The target is a histone acetyltransferase from Saccharomycetales.

Target sequence: MSEYGVLAERNIERVSFGDYDFNTWYGNGAYFSPGSSDLGVDCCISGRRKSAPVRAPHFWLDCLYVCDFCFKYSTDRALMAQHRAICPLNKAYPPLGTLVYADSKSRRVIKRIRGFRHELFCQNLALFGKLFLDDKSVYYNVDAFDFYVVYAPETNHDAGERARLKPMGFFSKEVNAWDEDNNLACICVFPPFQRLRLGSLLVEFSYALARVTPGQARSGPEFPLSPFGQATYLRFWAKRLAFVIWNDFSTAESVSLRDLADKTGFRKDDCLLALEYMGVLFEAEEVILERRALRGWCDANNVDPTVLATSLDPAGILF

Starting minibinder sequence: DLKELKKELFKYFFKIAETQKKSKKPKSSADPFRYLKGFNKLQKEYKKYLKKEWKELWGIDLDD

A model of the two together, with the target as the first chain:
């Protein structure tokens, strides 16, 4: 089965997103008319050009202009600027969805935006996210998903007084996955906002949400993970396991995998994956607690296992 | 005042999480949702403080 929108090569070189200009990571054919390199939906009036399907290594489009409020897109910079000026979502505070997290220290909020109620927004968000994700599931069925979008002020100190909250990343979660232990389907932090611990915030929130969701006492992300997702989760799981082993099992010579999963809320398989990543010995369902190995991993990764450093402030949870 | 409200929200959140952890499956007697009522009430009060704080600090009108 061909997967609509999946391409072996990047077809858009870069995006213009608000005041940011950056490269795409993966291709997305879903932006274009079937069998064509012409944009399928475009605010541009002209440019009804027909082109043959292209398999050459060059880009179909060198820049896609994307609204940083609603994720509508165009090939025309001037038309995008006009749209941004009058975009209904161009507010200091994002108006769509429900506030589910607010942290006054970091000025970060998370809004839950339901795919079935805001289809166009979520479709455009998913299209945009796919440029940075190898996972295409978000594109095909937005009405089955909730989108948890993190908004924060930009880190530059423009006016300082009237910081606008801009979307910087999201994760999606399937609404009616009653017999699944998946707390997250896709996660994307937009490239300009990486290295701000937004990925860890979203991961931590997905687990906090799962903790109060019936049937998700142990949970984790839907596999397979994108390269970004894999790096984020391995570090998150490892840091949490290191903390738990160091503090809750400080005198034990071994600990069961079940006890680790219970303590963390992780699935046993996710714990195993993280333990292997850390180089910590285990046999069947027992973890051999060699403090040197654990300390060695922590030191090599600049982790202090005596403290739980989190990006999420639990007091900010509002669901 | 606000600090105390946050402490109460933490208590209810962890109670809900503990109830979910023990209630492996749809039990009949242990009703985890009773803590959810208390949590929701306190959360409404906390949202009032957040709306005021965000308005005063950054001029942002948080949603209800």
């Amino acid at each position: 089965m061909s997967e609509y929108g999946v391409l072996a090569e990047r077809n858009i070189e870069r995006v213009s997103f608000g005041d940011y200009d950056f490269n795409t990571w993966y291709g997305n054919g879903a932006y274009f008319s079937p069998g064509s390199s012409d944009l399928g939906v475009d605010c541009c009036i002209s440019g009804r050009r027909k082109s043959a399907p292209v398999r050459a290594p060059h880009f179909w489009l060198d820049c896609l202009y994307v609204c940083d409020f609603c994720f509508k897109y165009s090939t025309d910079r001037a038309l995008m600027a006009q749209h941004r000026a009058i975009c209904p979502l161009n507010k200091a505070y994002p108006p769509l969805g429900t506030l589910v997290y607010a942290d006054s220290k970091s000025r970060r909020v998370i809004k839950r935006i339901r795919g079935f109620r805001h289809e166009l927004f979520c479709q455009n968000l998913a299209l945009f996210g796919k440029l940075f994700l190898d996972d295409k599931s978000v594109y095909y069925n937005v009405d089955a998903f909730d989108f948890y979008v993190v908004y924060a002020p930009e880190t530059n100190h423009d006016a300082g007084e009237r910081a606008r909250l801009k979307p910087m990343g999201f994760f999606s979660k399937e609404v009616n996955a009653w017999d699944e232990d998946n707390n997250l389907a896709c996660i994307c932090v937009f490239p300009p906002f990486q290295r701000l611990r937004l990925g860890s915030l979203l991961v931590e929130f997905s687990y906090a949400l799962a903790r109060v969701t019936p049937g998700q006492a142990r949970s984790g992300p839907e596999f397979p993970l994108s390269p970004f997702g894999q790096a984020t989760y391995l570090r998150f799981w490892a840091k949490r396991l290191a903390f738990v082993i160091w503090n809750d099992f400080s005198t034990a010579e071994s600990v069961s995998l079940r006890d680790l999963a219970d303590k963390t809320g992780f699935r046993k398989d996710d714990c195993l994956l993280a333990l292997e990543y850390m180089g910590v010995l285990f046999e069947a369902e027992e973890v051999i607690l060699e403090r040197r190995a654990l300390r060695g991993w922590c030191d090599a990764n600049n982790v202090d296992p005596t403290v739980l450093a989190t990006s999420l402030d639990p007091a900010g949870i509002l669901f | 005042d606000l600090k105390e409200l946050k402490k109460e929200l933490f208590k209810y959140f962890f109670k809900i999480a503990e109830t979910q952890k023990k209630s492996k499956k749809p039990k009949s007697s242990a009703d985890p949702f009773r803590y959810l009522k208390g949590f929701n009430k306190l959360q409404k009060e906390y949202k009032k403080y957040l709306k005021k704080e965000w308005k005063e600090l950054w001029g942002i009108d948080l949603d209800d």

Nothing here has been measured: every structure and outcome is a computed prediction.

The first variant, D61K/L62D/D63E, is expected to be a much weaker binder than the starting design. Before the change, the binder's tail rests L62 against the target's Y93 and L99, while D63 hydrogen-bonds to both and forms a salt bridge with target K111. Afterward, the model cannot place the binder reliably. Putting a charge in place of the hydrophobic L62 is a plausible cause, though the substitutions cannot be judged separately.

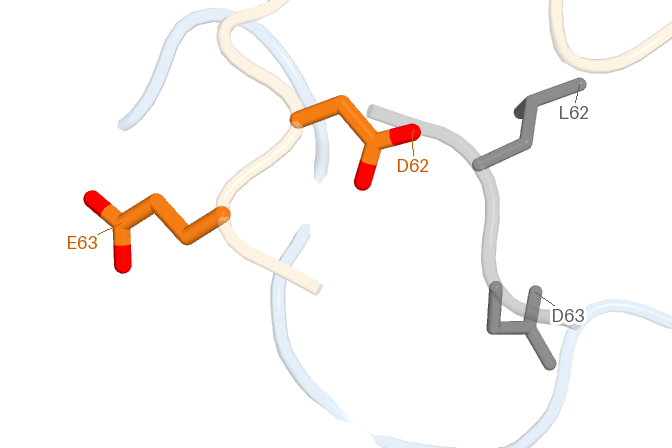
D63E and L62D, with the old binder laid onto the new pose, show old side chains in gray and new in orange; target residues, blue in other close-ups, are too distant to appear. Throughout, dashed lines are the polar contacts of just the one model drawn; a bond that most other predictions lack is treated as absent in the text.

With P32L, predicted binding is essentially unchanged. Neither proline nor leucine keeps a steady contact with the target from this spot in helix 2, and the starting design remains the current lead.

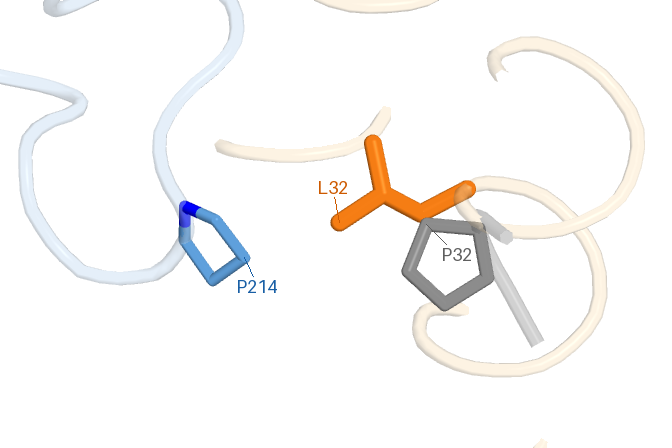
P32L is shown with the target's P214.

F10T, in helix 1, greatly improves predicted binding and is carried forward. The phenylalanine lies against the target's P314 and A315, whereas threonine touches only P314. Elsewhere, binder Q43 gains a hydrogen bond to the backbone of target F319 and binder W54 reaches target L165, although the tail's D63 loses its bond to target L99. The smaller side chain may let the helices settle more comfortably.

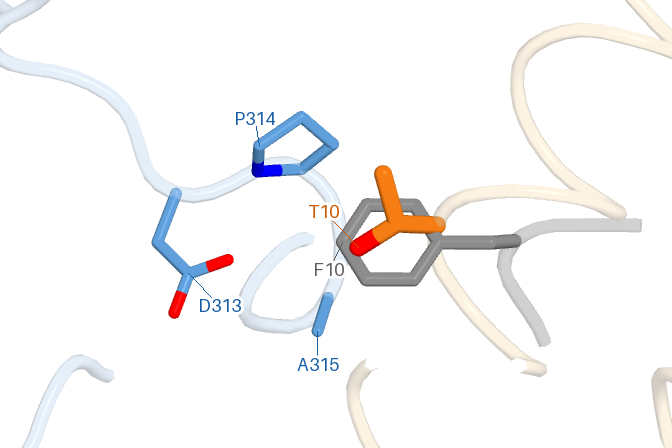
F10T appears beside the target's D313, P314 and A315.

K25D/P32L/N40K is more likely to bind, by the model, and becomes the current lead. Loop residue 25 gives up a glancing contact, L32 now meets the target's P214, and K40 in helix 2 hydrogen-bonds to the backbone of target F319. Binder Q20 also trades its packing for hydrogen bonds to the target backbone at A210, R211 and T213. P32L made no difference alone in the starting design, and no single substitution can take the credit here.

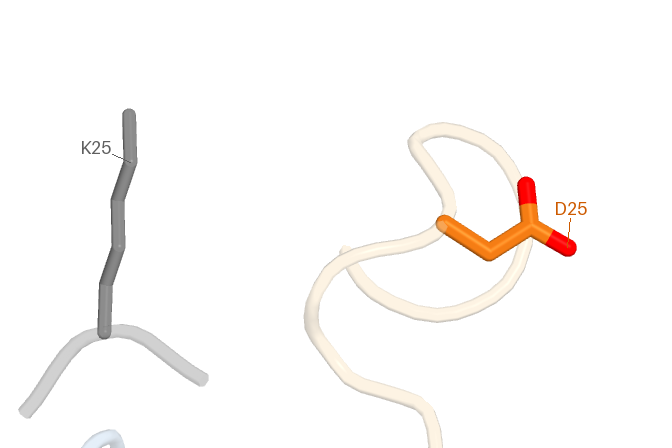
K25D is shown with the old binder laid onto the new pose and no target residue in range.

Predicted binding is reduced by W54F. In the current lead, this helix 2 tryptophan sits against the target's S104, R107 and V109 and hydrogen-bonds to S104. Phenylalanine keeps those neighbors and adds target A102 and D103, but it has no ring NH to donate. The wider packing apparently does not make up for the missing bond.

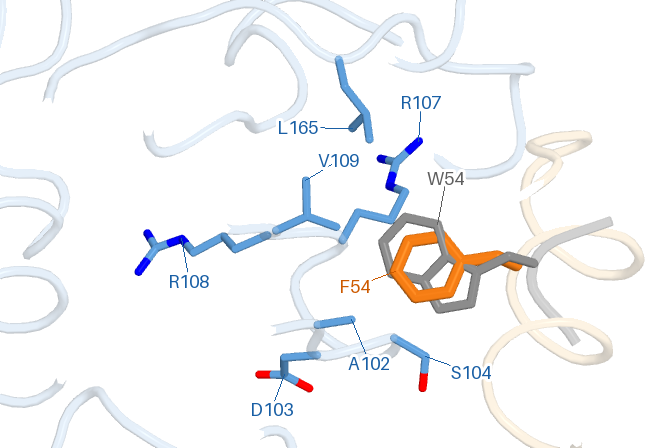
W54F is drawn among target residues including A102, D103, S104, R107 and V109.

The variant A17W/Q43K/L62M is expected to be a weaker binder. W17 extends from helix 1 past the target's R211 to A217, T264 and G265. K43 moves a backbone hydrogen bond from target I317 to F319, and M62 keeps the leucine's partners. Meanwhile, the binder's K6, L9 and T10 lose contacts with the target's D313 to A315 stretch, so gains at one end of helix 1 may come at the other end's expense.

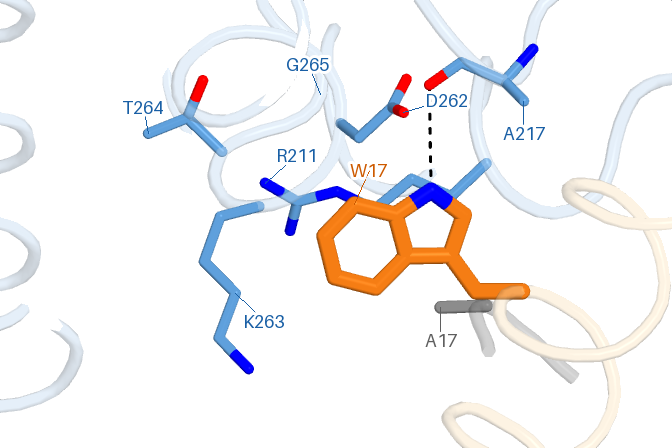
A17W is shown with target residues including R211, A217, T264 and G265.

W54Y makes the design less likely to bind, by the model. Tyrosine leaves the tryptophan's partners for the target's Y93, and binder residues 53, 54 and 58 all lose contacts with target S104. New hydrogen bonds form through the binder's K6 and Y46, but an aromatic ring with a donor seems insufficient at position 54 without the indole's geometry.

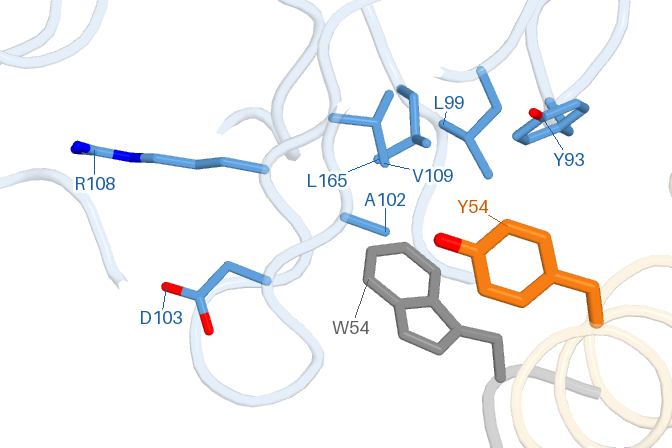
W54Y appears with target residues including Y93, L99, A102 and V109.

Shortening the neighboring acid with E53D reduces predicted binding. Aspartate still hydrogen-bonds to the target's S104, so the local contacts do not explain the result. The shorter reach may force a small adjustment, which would fit the distant loss of binder Q20's bond to target A210.

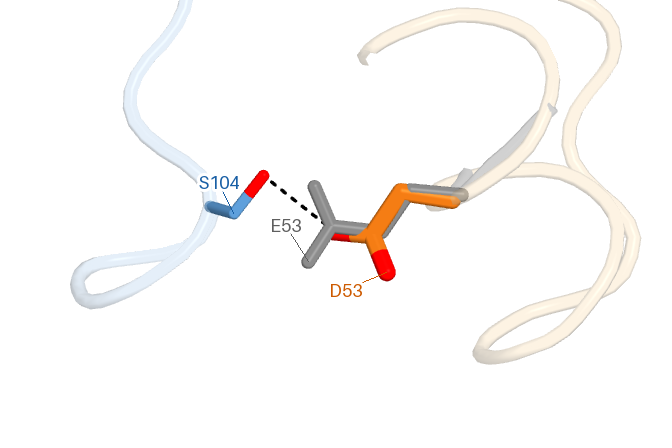
E53D is drawn next to the target's S104.

I60H, in the tail, is expected to give a weaker binder. Isoleucine nestles against the target's Y93 and L165. Histidine keeps Y93, adds target A92 and hydrogen-bonds to target R107, but lets go of L165, while the binder's F13 and F14 lose touch with target P314. This patch probably suits a hydrophobic side chain better than a polar ring.

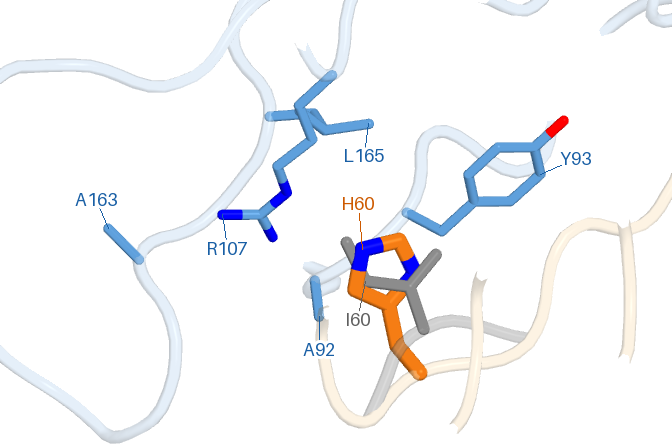
I60H is shown with the target's A92, Y93, R107, A163 and L165.

For K21N/L50Y/L62F, predicted binding is sharply reduced. N21 in helix 1 preserves the hydrogen bond to the backbone of target D262, and F62 stays on target Y93 and L99. The clearest shift is in helix 2, where Y50 abandons the target's L318 for L99 and binder W54 loses its bond to target S104. Extra bulk at position 50 is a reasonable suspect, though it is not tested alone.

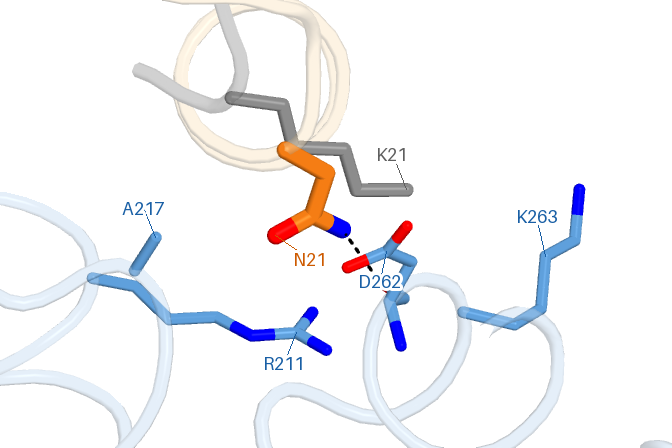
K21N appears with the target's R211, A217, D262 and K263.

By the model, L36S/Y46F/L50K is far less likely to bind. In the current lead, helix 2 places L36 on the target's P214 and L50 on its L318, while Y46 only grazes the surface. The variant has no trustworthy docked structure, so its contacts cannot be read. Replacing both leucines with polar residues probably strips away hydrophobic support.

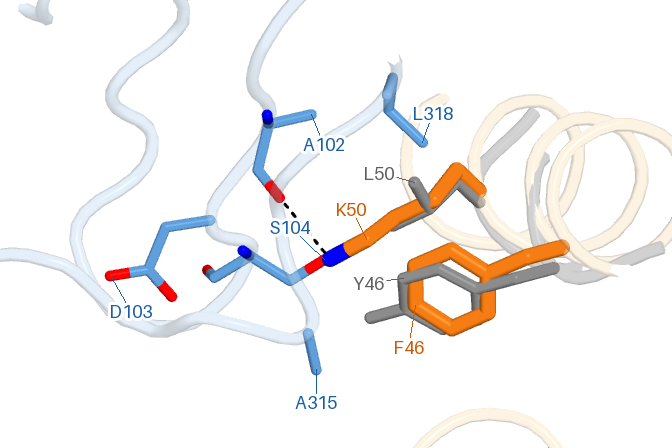
L50K and Y46F are drawn with the target's A102, D103, S104, A315 and L318.

D63L leaves predicted binding about the same and is not kept. Leucine gives up the salt bridge to the target's K111 and the contacts with its L99, but still lies against target Y93 and bonds to it through the binder backbone. The salt bridge seems to add little, as is common for charge pairs that must compete with water.

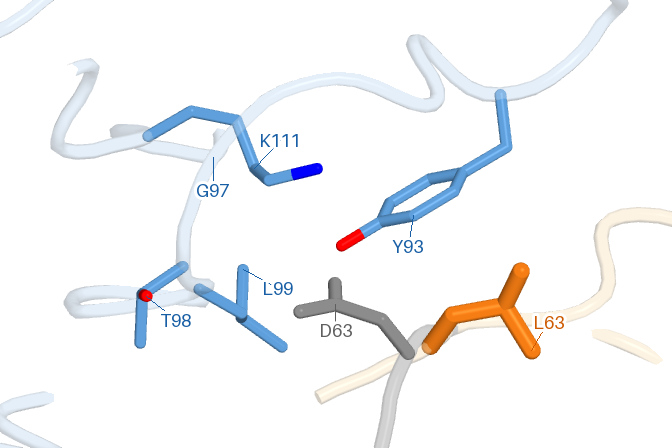
D63L is shown beside the target's Y93, G97, T98, L99 and K111.

K21G is expected to be a stronger binder and takes over as the current lead. The lysine hydrogen-bonds to the backbone of target D262, but it also holds a positive charge near the target's R211. Glycine only brushes D262. Relief from that repulsion likely outweighs both the lost bond and glycine's usual cost in a helix. The earlier K21N also removes the charge, but its companion substitutions could have masked any benefit.

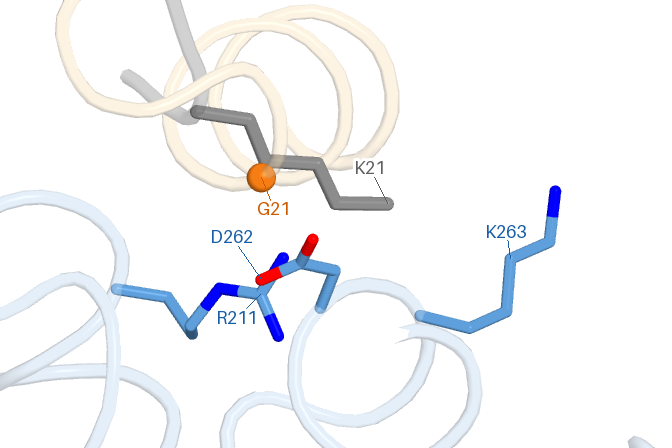
K21G appears with the target's R211, D262 and K263.

With W54I, predicted binding is reduced. Isoleucine still touches the target's S104, but makes no hydrogen bond and no longer reaches its R107 or V109. Binder W58 picks up V109, yet a short, branched side chain appears to be a poor stand-in for the broad indole.

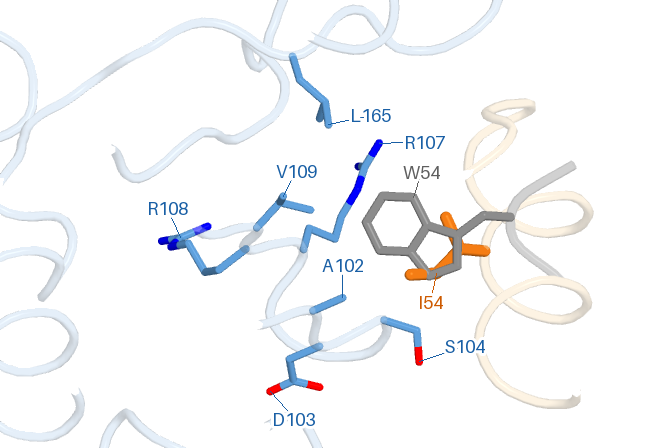
W54I is drawn among target residues including S104, R107 and V109.

The tail substitution G59A is less likely to bind, by the model. Glycine makes only slight contact with the target's R162, and alanine has no lasting partner. The whole binder shifts, however, and its E53, W54 and W58 lose contacts with target S104 as its K6 and Y46 gain them. Glycine may allow a backbone turn out of helix 2 that alanine disfavors.

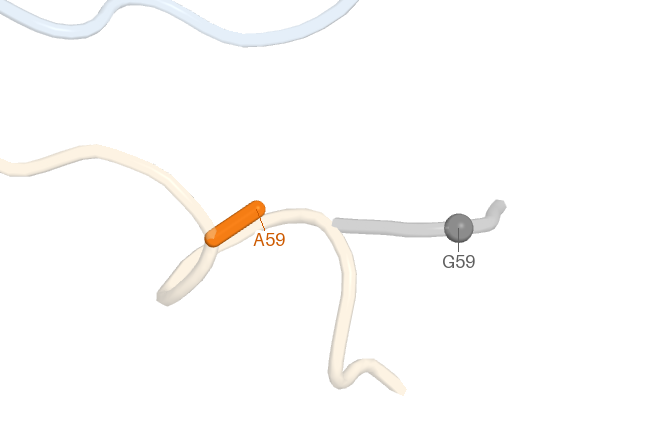
G59A is shown with the old binder laid onto the new pose and no target residue near enough to draw.

F14I/L36V/D63I is expected to be a much weaker binder. I14 loses the phenylalanine's contact with the target's P314, V36 falls short of target V212 and P214, and binder L32 also leaves P214. I63 keeps the same contacts as the tolerated L63, which points toward the smaller side chains at 14 and 36 without separating them.

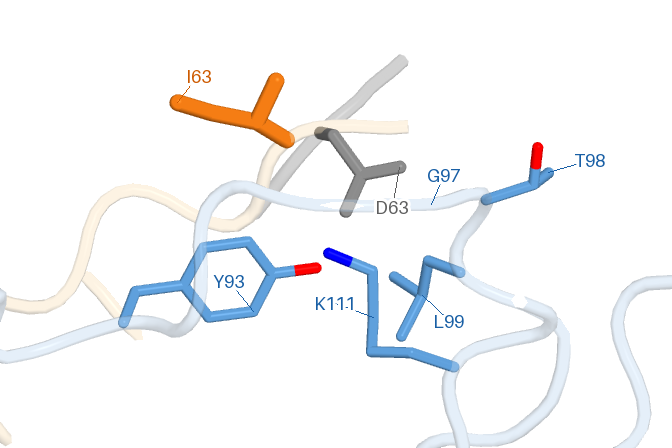
D63I appears beside the target's Y93, G97, T98, L99 and K111.

The best design of the series carries F10T/K21G/K25D/P32L/N40K. Its predicted binding is greatly improved over the start, and its interface is modelled with confidence.

Final sequence: DLKELKKELTKYFFKIAETQGKSKDPKSSADLFRYLKGFKKLQKEYKKYLKKEWKELWGIDLDD

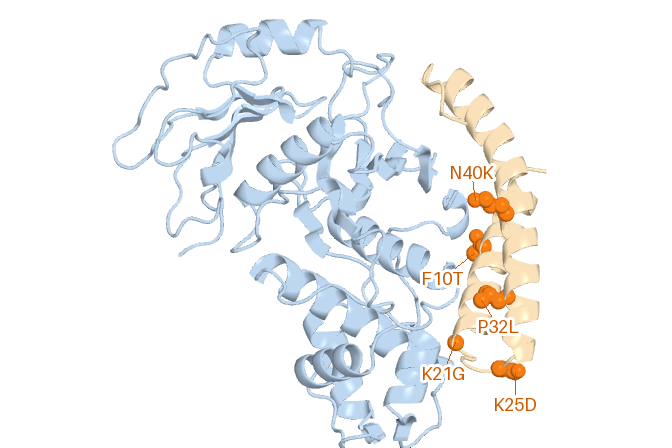
The whole final complex shows the target in pale blue and the binder in pale orange, with side chains that differ from the start as orange spheres.

Against this target, the predictions favor broad hydrophobic contact from both helices. On helix 1, F13 and I16 cover the target's V212, F13 and F14 meet its P314, and the polar Q20 bonds to its backbone at R211 and T213. On helix 2, L32 and L36 rest on target P214, L50 rests on target L318, and Q43 bonds to the backbone nearby. Variants that alter the binder's F14, L36 or L50 fare badly, although each carries several substitutions.

Single substitutions give the clearest guidance. The predictions favor tryptophan at binder position 54 and glutamate at 53, both bonding to target S104, followed by glycine at 59 and a hydrophobic residue at 60 against target Y93 and L165. They prefer threonine to phenylalanine at binder position 10 and glycine to lysine at 21, while 63 can do without its charge. They argue against bulk at position 10, positive charge beside the target's R211, and trading well-fitted hydrophobic side chains for shorter or more polar ones.